# A nanobody against a HigA antidote protein, replacement by replacement

The starting design is a nanobody (VHH) that sets all three CDR loops, and some framework, against a HigA family addiction module antidote protein from *Sutterella*. All structures and binding changes here come from a structure prediction model and its assessment of each interface, not from measurement.

Target: MAQQNKGKGRSRRSGSGSTKGQNTLQHPGAVLAQILEDTPTALAAKWFSLSEAELLAVLEGRAPMTAAMAQQAGAVFGTGSAPWLEMQSAWDAAHAETNAPQH

Starting binder: QWQLVESGGGLVQAGGSLRLSCTASGFTGIYVGMGWYRQTAGNEREWVAFIFNSGPAMYADSVKGRFTISRDNAKNTVYLQMNSLKPEDTAVYYCAAKELALIRGILVVNKYWGQGTPVTVSS

Folding the sequences together gives this model.
Amino acid sequence: MAQQNKGKGRSRRSGSGSTKGQNTLQHPGAVLAQILEDTPTALAAKWFSLSEAELLAVLEGRAPMTAAMAQQAGAVFGTGSAPWLEMQSAWDAAHAETNAPQH
Amino acid sequence: QWQLVESGGGLVQAGGSLRLSCTASGFTGIYVGMGWYRQTAGNEREWVAFIFNSGPAMYADSVKGRFTISRDNAKNTVYLQMNSLKPEDTAVYYCAAKELALIRGILVVNKYWGQGTPVTVSS
């Protein structure tokens, strides 16, 4: 099932409408999911001090990555929190009507 | 350019041990973790173990208690200590590394593979 997607052959795919053009609207949870891939969800949830349901919501783009999660991701992966927060901010700006927080 | 060099494979009798190593070089982004996959003929690669930069080690159920992954950050190397080997562990073992690169303000996940090192466990 692993499809070594990528990176070589910068246009190995087909038309302009494929995944090649998606580079500014990615939810940080999608990036986190790619990194976690085979990591058991229960263990990853503990790393972020979340329930499994809460973690899955973020991984699936249904909930925002919080500042606390960004800080933890930065620590575990060695990236610092800023790139994670910046990606969430860009996502929020692009989805302002549909990404409302709870009341 | 990223290079992953595996070593340590070979032939061993059931119940024996082998230690695989994988050394990474040439990465320009942030290396977030490395791990091991294995593949038998006619099947997809199967995850075996993975360890994140500052996170704990993780194992597939089939190898828990028998395999241990560890890393030496100074050498950019991970090791897979394989104990109590079974014929079912016979496979080509591949090292994999994950890199986060920041390209124009976007995090991109890159995954790299080694060439593979064969392990044969005879009964």
């Amino acid at each position: 099932m692993a499809q070594q997607n990528k990176g070589k052959g910068r246009s190995r795919r087909s038309g302009s409408g494929s995944t090649k053009g998606q580079n500014t609207l990615q939810h940080p949870g999608a990036v986190l999911a790619q990194i976690l891939e085979d990591t058991p969800t229960a263990l990853a949830a503990k790393w972020f001090s979340l329930s499994e349901a809460e973690l899955l919501a973020v991984l699936e783009g249904r909930a925002p990555m919080t500042a606390a999660m960004a800080q933890q991701a930065g620590a575990v992966f060695g990236t610092g929190s800023a790139p994670w927060l910046e990606m969430q901010s860009a996502w929020d700006a692009a989805h302002a009507e549909t990404n409302a927080p709870q009341h | 350019q990223w290079q992953l060099v595996e070593s340590g494979g070979g032939l061993v009798q059931a119940g024996g041990s082998l230690r695989l190593s994988c050394t990474a070089s040439g990465f320009t982004g942030i290396y977030v973790g490395m791990g091991w996959y294995r593949q038998t003929a006619g099947n997809e690669r199967e995850w075996v173990a993975f360890i994140f930069n500052s996170g704990p080690a993780m194992y597939a159920d089939s190898v828990k208690g028998r395999f241990t992954i560890s890393r030496d950050n100074a050498k950019n190397t991970v090791y897979l200590q394989m104990n109590s080997l079974k014929p079912e562990d016979t496979a080509v073992y591949y090292c994999a590394a994950k890199e986060l690169a920041l390209i124009r303000g976007i995090l991109v996940v890159n995954k790299y593979w080694g060439q593979g090192t064969p392990v044969t466990v005879s009964s």

Numbering is sequential along each chain, with no antibody scheme. The binder's Val32, Phe52, Leu100 and Val109 gather around a hydrophobic patch that includes target Ile35 and Phe77. Beside it, binder Lys98 and Lys111 form salt bridges with target Glu37, while binder Leu107 reaches the helix carrying target Pro83 and Met87. Each round modifies the parent, meaning the best design so far.

## Round 1: Ile30 to Pro, Leu100 to Phe, Val109 to Ala

In the parent, Ile30 of CDR1 touches target Thr79. In CDR3, Leu100 rests on target Ile35, and Val109 on Gln34 and Ile35. For this binder, the three replacements are predicted to hinder binding severely, and they are dropped. No reliable pose emerges. A bulkier residue and a smaller one may spoil the fit around Ile35, or proline may distort CDR1.

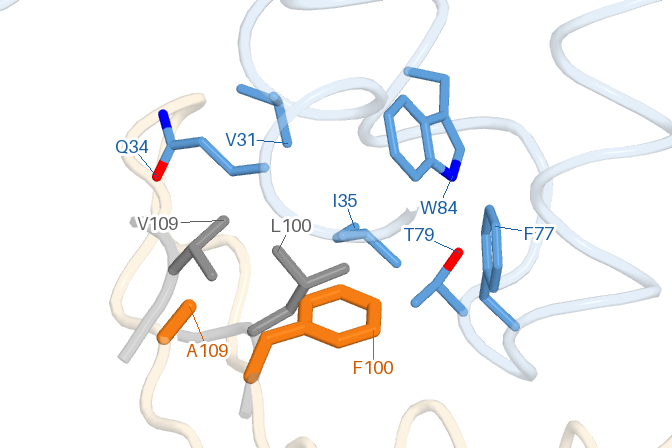
Leu100 to Phe and Val109 to Ala near target Gln34, Ile35 and Phe77, with old side chains gray, new ones orange and target residues blue. Dashes in these pictures mark polar contacts in a single prediction; the text goes by what most predictions agree on, which may be fewer bonds.

## Round 2: Ile30 to Phe, Ile106 to Leu

Ile30 lies against target Thr79, and Ile106 of CDR3 against target Thr24. Adding these replacements should leave binding about the same, so the parent stays. Phe30 keeps the Thr79 contact, while Leu106 only grazes target Asn23, suggesting that neither isoleucine's exact shape matters.

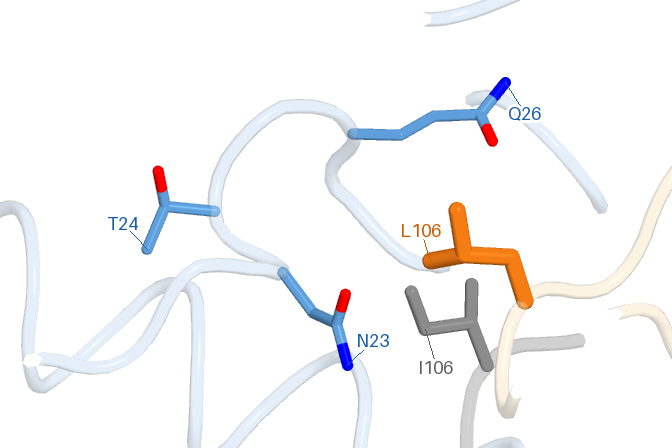
Ile106 to Leu beside target Asn23, Thr24 and Gln26.

## Round 3: Ile30 to Thr, Asn53 to Ile, Ser54 to Ile

Ile30 contacts target Thr79. In CDR2, Asn53 touches target Phe77, and Ser54 makes a backbone-to-backbone hydrogen bond with target Val76. According to the prediction, this variant binds much like the parent, which is retained. Thr30 has no steady contact, Ile53 brushes Val76 and Phe77, and Ile54 meets Val76 without the hydrogen bond. The lost contacts seem minor or compensated.

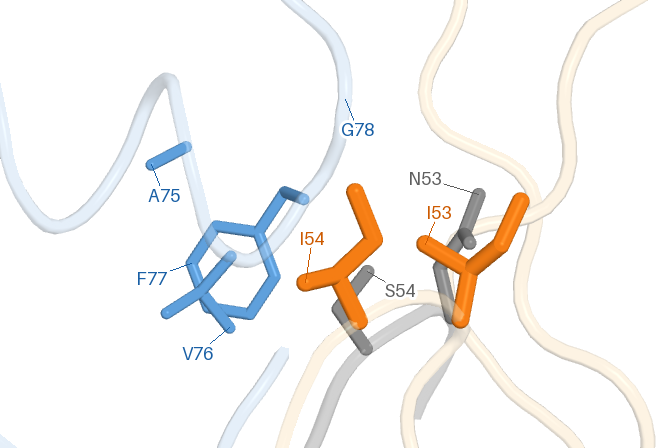
Ser54 to Ile and Asn53 to Ile near target Val76 and Phe77.

## Round 4: Leu100 to Lys

Leu100 sits against target Ile35. The modelled interaction loses a great deal of strength against the parent, and lysine is discarded. There is no trustworthy pose to inspect, but a likely cause is the cost of taking a charged group out of water and into largely nonpolar surroundings.

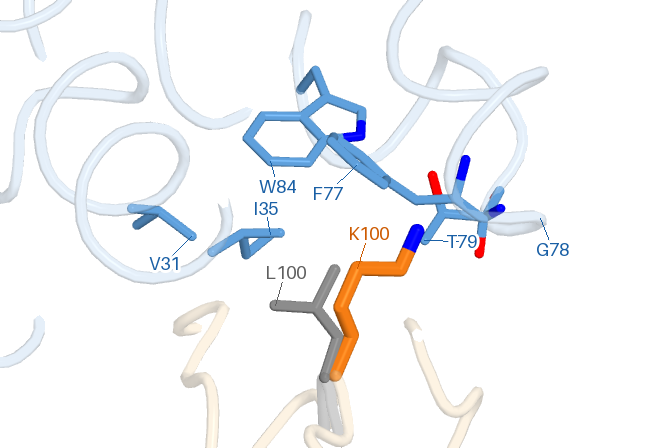
Leu100 to Lys, laid onto the parent's pose, near target Val31, Ile35, Phe77 and Trp84.

## Round 5: Pro56 to Val

Pro56 of CDR2 leans on target Trp47. For this binder, valine is predicted to be binding-neutral, and the parent stays. The pose shifts, leaving Val56 in light contact with target Trp47 and Val76, while binder Phe52 trades target Leu36 for Val76. Proline's rigid ring appears dispensable.

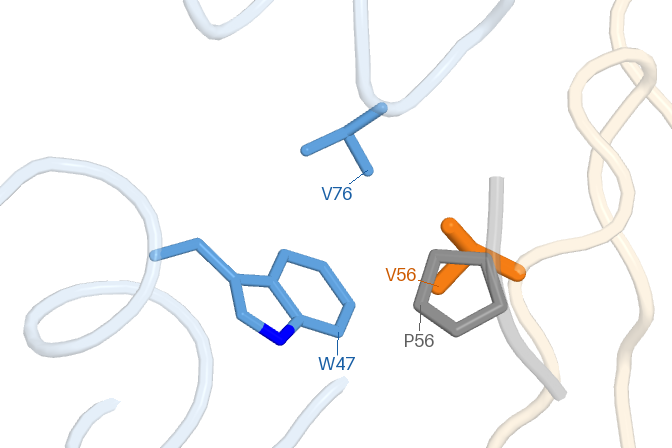
Pro56 to Val near target Trp47 and Val76, with the parent laid onto the new pose.

## Round 6: Pro56 to Leu, Lys98 to Asn, Val109 to Leu

Pro56 touches target Trp47, and Val109 touches target Gln34 and Ile35. Lys98 of CDR3 pairs with target Glu37 and hydrogen-bonds to the Ile35 backbone. Adding these replacements should make binding much weaker, so none is kept. The model finds no dependable pose. Short, neutral asparagine cannot form the salt bridge, a plausible cause, though crowding by either leucine could contribute.

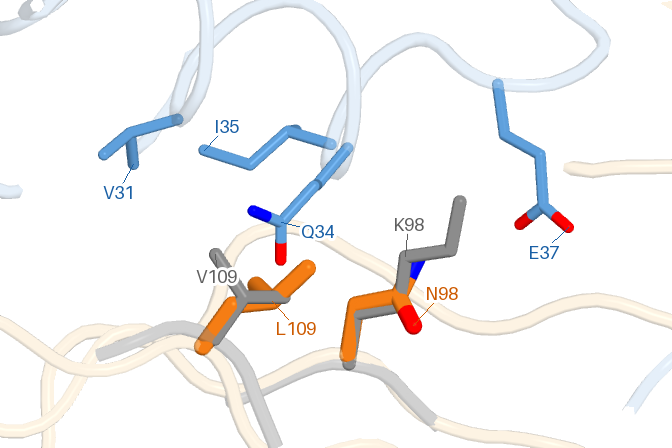
Val109 to Leu and Lys98 to Asn, laid onto the parent's pose, near target Gln34, Ile35 and Glu37.

## Round 7: Tyr31 to Phe, Phe52 to Met, Pro56 to Asn

Tyr31 of CDR1 grazes target Phe77. Phe52 of CDR2 spans target Ile35, Leu36, Trp47 and Phe77, and Pro56 meets the same tryptophan. According to the prediction, the variant binds about as well as the parent, which stands. Phe31 makes no steady contact, Met52 covers target Trp47, Val76 and Phe77, and Asn56 still meets the tryptophan. Flexible, nonpolar methionine seems an adequate substitute for the ring.

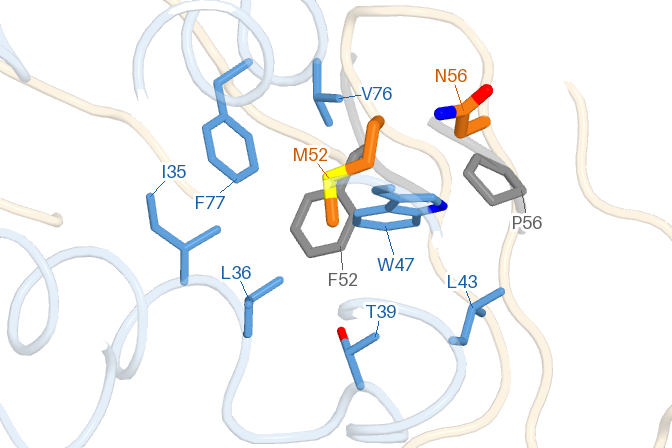
Phe52 to Met and Pro56 to Asn near target Ile35, Trp47, Val76 and Phe77.

## Round 8: Phe52 to Tyr, Ser54 to Met, Met58 to Ser

Within CDR2, Phe52 covers the hydrophobic patch, Ser54 holds target Val76, and Met58 lies across target Thr39, Leu43 and Trp47. The computed interaction gains strength over the parent, and this variant becomes the new parent.

Tyr52 keeps the ring's packing and adds hydrogen bonds to target Thr39 and the Ile35 backbone. Met54 retains the backbone bond to Val76 and reaches target Ala75, while Ser58 touches the target only lightly. Added polar bonds and wider packing could both help, but this round cannot apportion the credit.

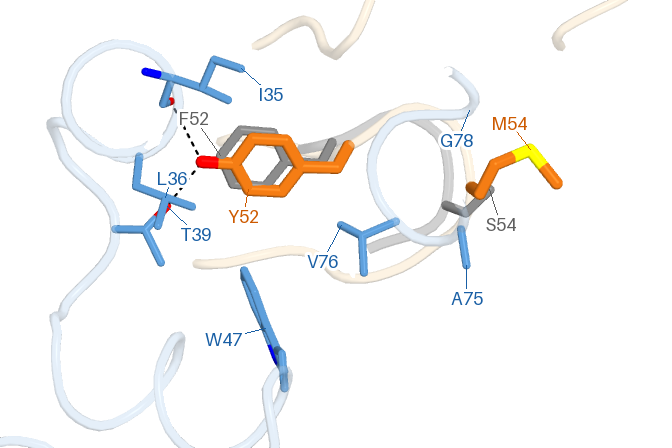
Phe52 to Tyr and Ser54 to Met near target Ile35, Thr39, Ala75 and Val76.

## Round 9: Val32 to Glu, Ala57 to Trp, Ile106 to Ala

Val32 of CDR1 now contacts target Ile35 and Phe77. Ala57 of CDR2 skims target Leu43 and Trp47, and Ile106 skims target Leu25. For this binder, the set is predicted to hinder binding, and it is dropped. Glu32 only brushes Phe77, and neither Trp57 nor Ala106 makes firm contact. A carboxylate at the hydrophobic patch is the likeliest problem, though it is not tested alone.

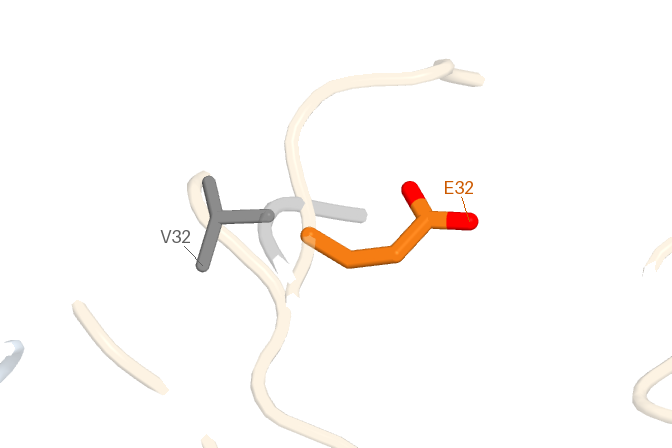
Val32 to Glu, with the parent laid onto the new pose and no target residue close enough to draw.

## Round 10: Ser58 to Thr

Ser58 lightly touches target Thr39, Pro40 and Leu43. Adding threonine should make binding no different, so serine stays. Thr58 settles against target Leu43 and Trp47, but binder Asn53, Pro56 and Lys98 lose contacts, perhaps cancelling any benefit.

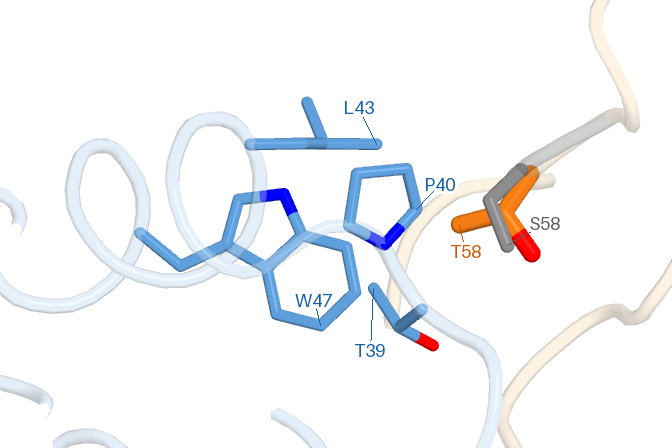
Ser58 to Thr near target Thr39, Pro40, Leu43 and Trp47.

## Round 11: Tyr52 to Met

Tyr52 covers the hydrophobic patch and hydrogen-bonds to target Ile35 and Thr39. According to the prediction, the methionine variant binds no differently from the parent, which keeps tyrosine. Met52 covers the same nonpolar residues without either bond. Packing therefore seems to be this position's main job, and the hydrogen bonds are a doubtful explanation for round 8.

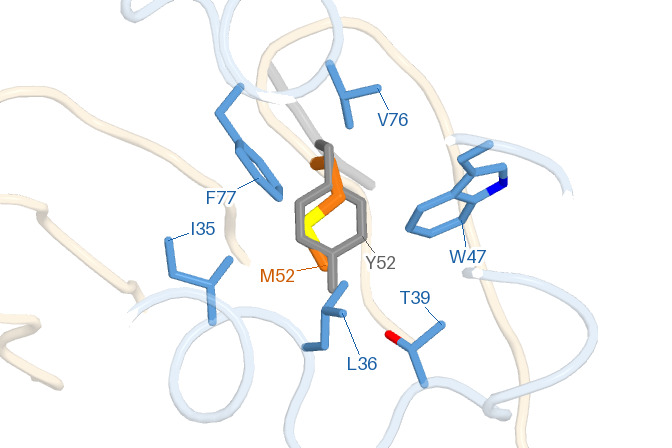
Tyr52 to Met among target Ile35, Leu36, Thr39, Trp47 and Phe77.

## Round 12: Leu107 to Tyr

Leu107 of CDR3 nestles against target Val31, Pro83, Trp84 and Met87. The predicted interaction gains greatly in strength, and the variant becomes the parent.

Tyr107 stays against Pro83 and Met87, hydrogen-bonds to target Glu86, and bonds to target Gln26 through its backbone. Tyrosine probably suits this helix because its ring covers nonpolar surface while its hydroxyl can reach a carboxylate. Elsewhere, binder Tyr37, Tyr52 and Ser58 gain hydrogen bonds. Leu100 loses its Ile35 contact, hinting that round 4 reflects lysine's charge more than lost packing.

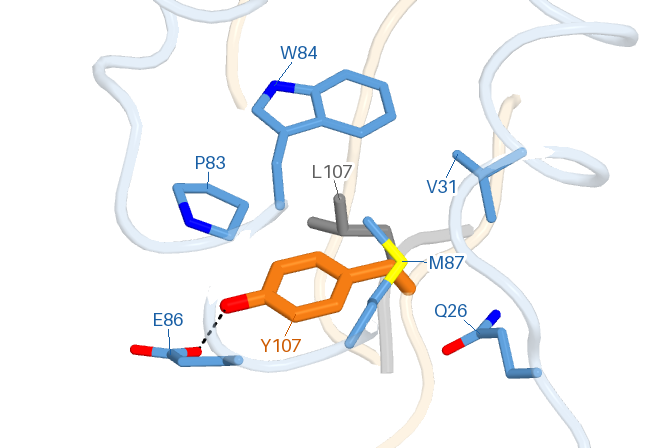
Leu107 to Tyr near target Gln26, Pro83, Glu86 and Met87.

## Round 13: Ile106 to Gln

Ile106 now just brushes target Gln26. For this binder, glutamine is expected to be binding-neutral, and it is not carried forward. Gln106 grazes target Thr24 and Leu25, consistent with a peripheral position that accepts polar and nonpolar side chains.

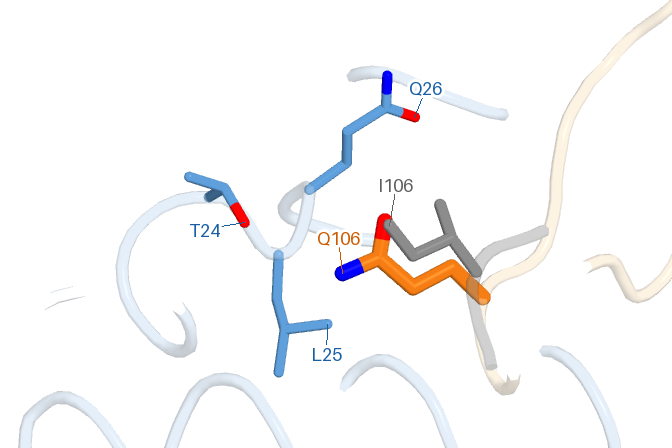
Ile106 to Gln beside target Thr24, Leu25 and Gln26.

## Round 14: Met54 to Lys, Ile106 to Leu

Met54 lies along target Ala75 and Val76, and Ile106 skims target Gln26. Adding both replacements should leave binding much as it is, so the parent stays. Lys54 keeps methionine's contacts, including the backbone bond, and adds target Gly78, while Leu106 meets target Thr24. Lysine's hydrocarbon stem probably mimics methionine, with its charge left in water.

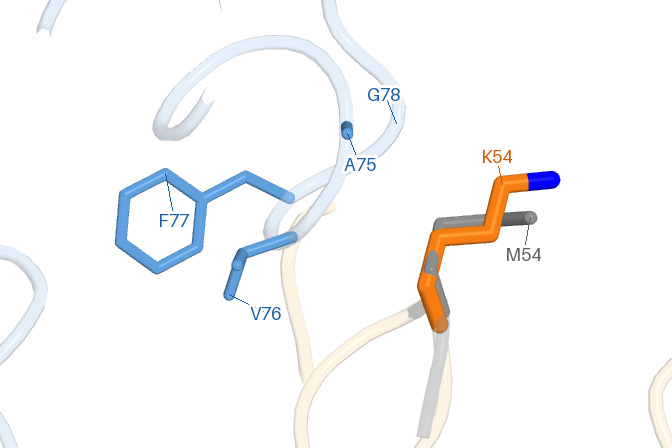
Met54 to Lys near target Ala75, Val76 and Gly78.

## Round 15: Tyr107 to Met

Tyr107 rests on target Pro83 and Met87 and bonds to Glu86 and Gln26. According to the prediction, the methionine variant binds worse than the parent, so tyrosine remains. Met107 keeps Met87 and the backbone bond to Gln26 but loses Pro83 and Glu86, which supports a role for tyrosine's ring and hydroxyl.

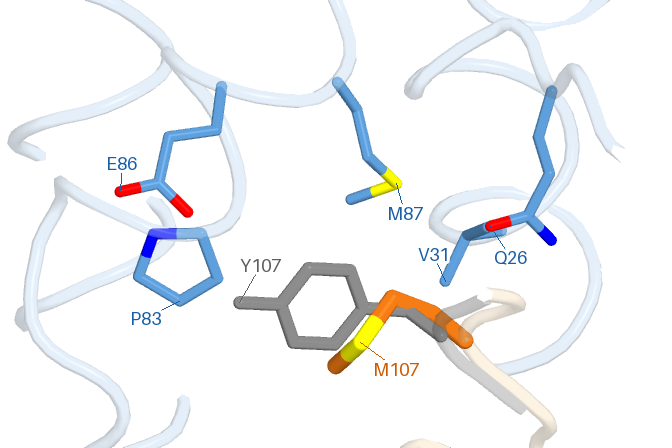
Tyr107 to Met near target Gln26, Pro83, Glu86 and Met87.

## Round 16: Tyr31 to Ile, Pro56 to Lys

Tyr31 grazes target Phe77, and Pro56 contacts target Trp47 and Val76. The modelled interaction gains strength over the parent, and both replacements are carried forward.

The new residues touch the same partners as the old, so local contacts do not explain the gain. The pose shifts: binder Ser58, Ile106 and Val108 gain packing with target Thr39, Thr24 and Gln22 respectively, while Tyr107 loses its backbone bond to Gln26. This reseating may be responsible, but neither replacement can be credited alone.

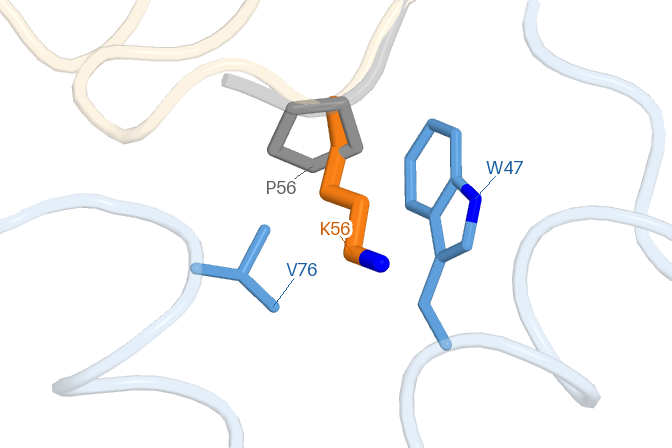
Pro56 to Lys near target Trp47 and Val76, with the earlier binder laid onto the new pose.

## Round 17: Asn110 to Gln

Asn110 of CDR3 touches target Lys20 and hydrogen-bonds to the backbone of target Gly21. For this binder, glutamine is predicted to be binding-neutral, and the parent stays. The pose shifts, Gln110 finds no steady partner, and binder Val109 and Lys111 lose backbone bonds to target Gly21 and Thr19. Pairing with this stretch may therefore contribute little.

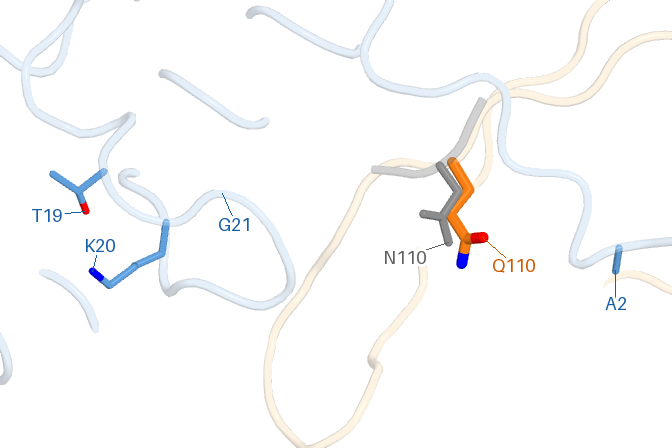
Asn110 to Gln near target Thr19, Lys20 and Gly21.

## The resulting design

The best design overall is the round 16 variant: QWQLVESGGGLVQAGGSLRLSCTASGFTGIIVGMGWYRQTAGNEREWVAFIYNMGKASYADSVKGRFTISRDNAKNTVYLQMNSLKPEDTAVYYCAAKELALIRGIYVVNKYWGQGTPVTVSS

It carries Tyr31 to Ile, Phe52 to Tyr, Ser54 to Met, Pro56 to Lys, Met58 to Ser and Leu107 to Tyr. It is predicted to bind far better than the start, with a confidently modelled interface in which CDR3 and framework residues also run along the target's N-terminal region.

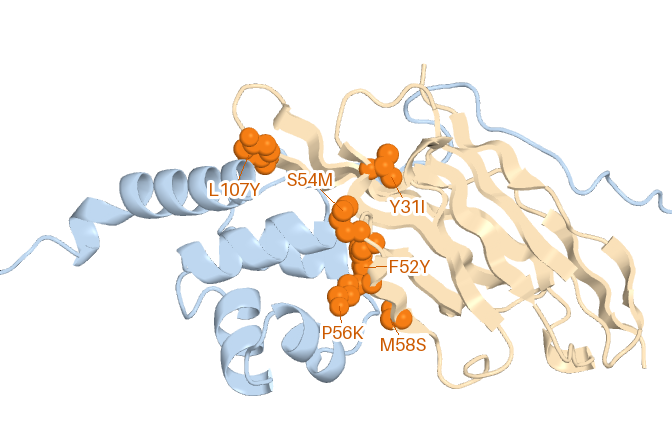
The whole final complex, with the target pale blue, the binder pale orange and side chains that differ from the start as orange spheres.

## What this target wants from a binder

The predictions most clearly favor tyrosine at binder position 107, packing against target Pro83 and Met87 and hydrogen-bonding to Glu86. Both leucine and methionine fare worse there.

Around target Ile35 and Phe77, they favor nonpolar cover from binder Val32, Leu100 and Val109, plus a large side chain at 52, where tyrosine and methionine both serve. Binder Lys98 and Lys111 complement target Glu37, although neither is tested alone.

In CDR2, they favor a long side chain at 54, methionine or lysine, with its backbone bonded to target Val76, alongside serine or threonine at 58. Binder Ile31 and Lys56 are favored as a pair, while positions 30, 106 and 110 appear tolerant.

The predictions argue against lysine at 100 and, less certainly, glutamate at 32, both of which bring charge to the hydrophobic patch. Replacing Lys98 or resizing Leu100 or Val109 also looks risky, though that evidence comes only from combined replacements.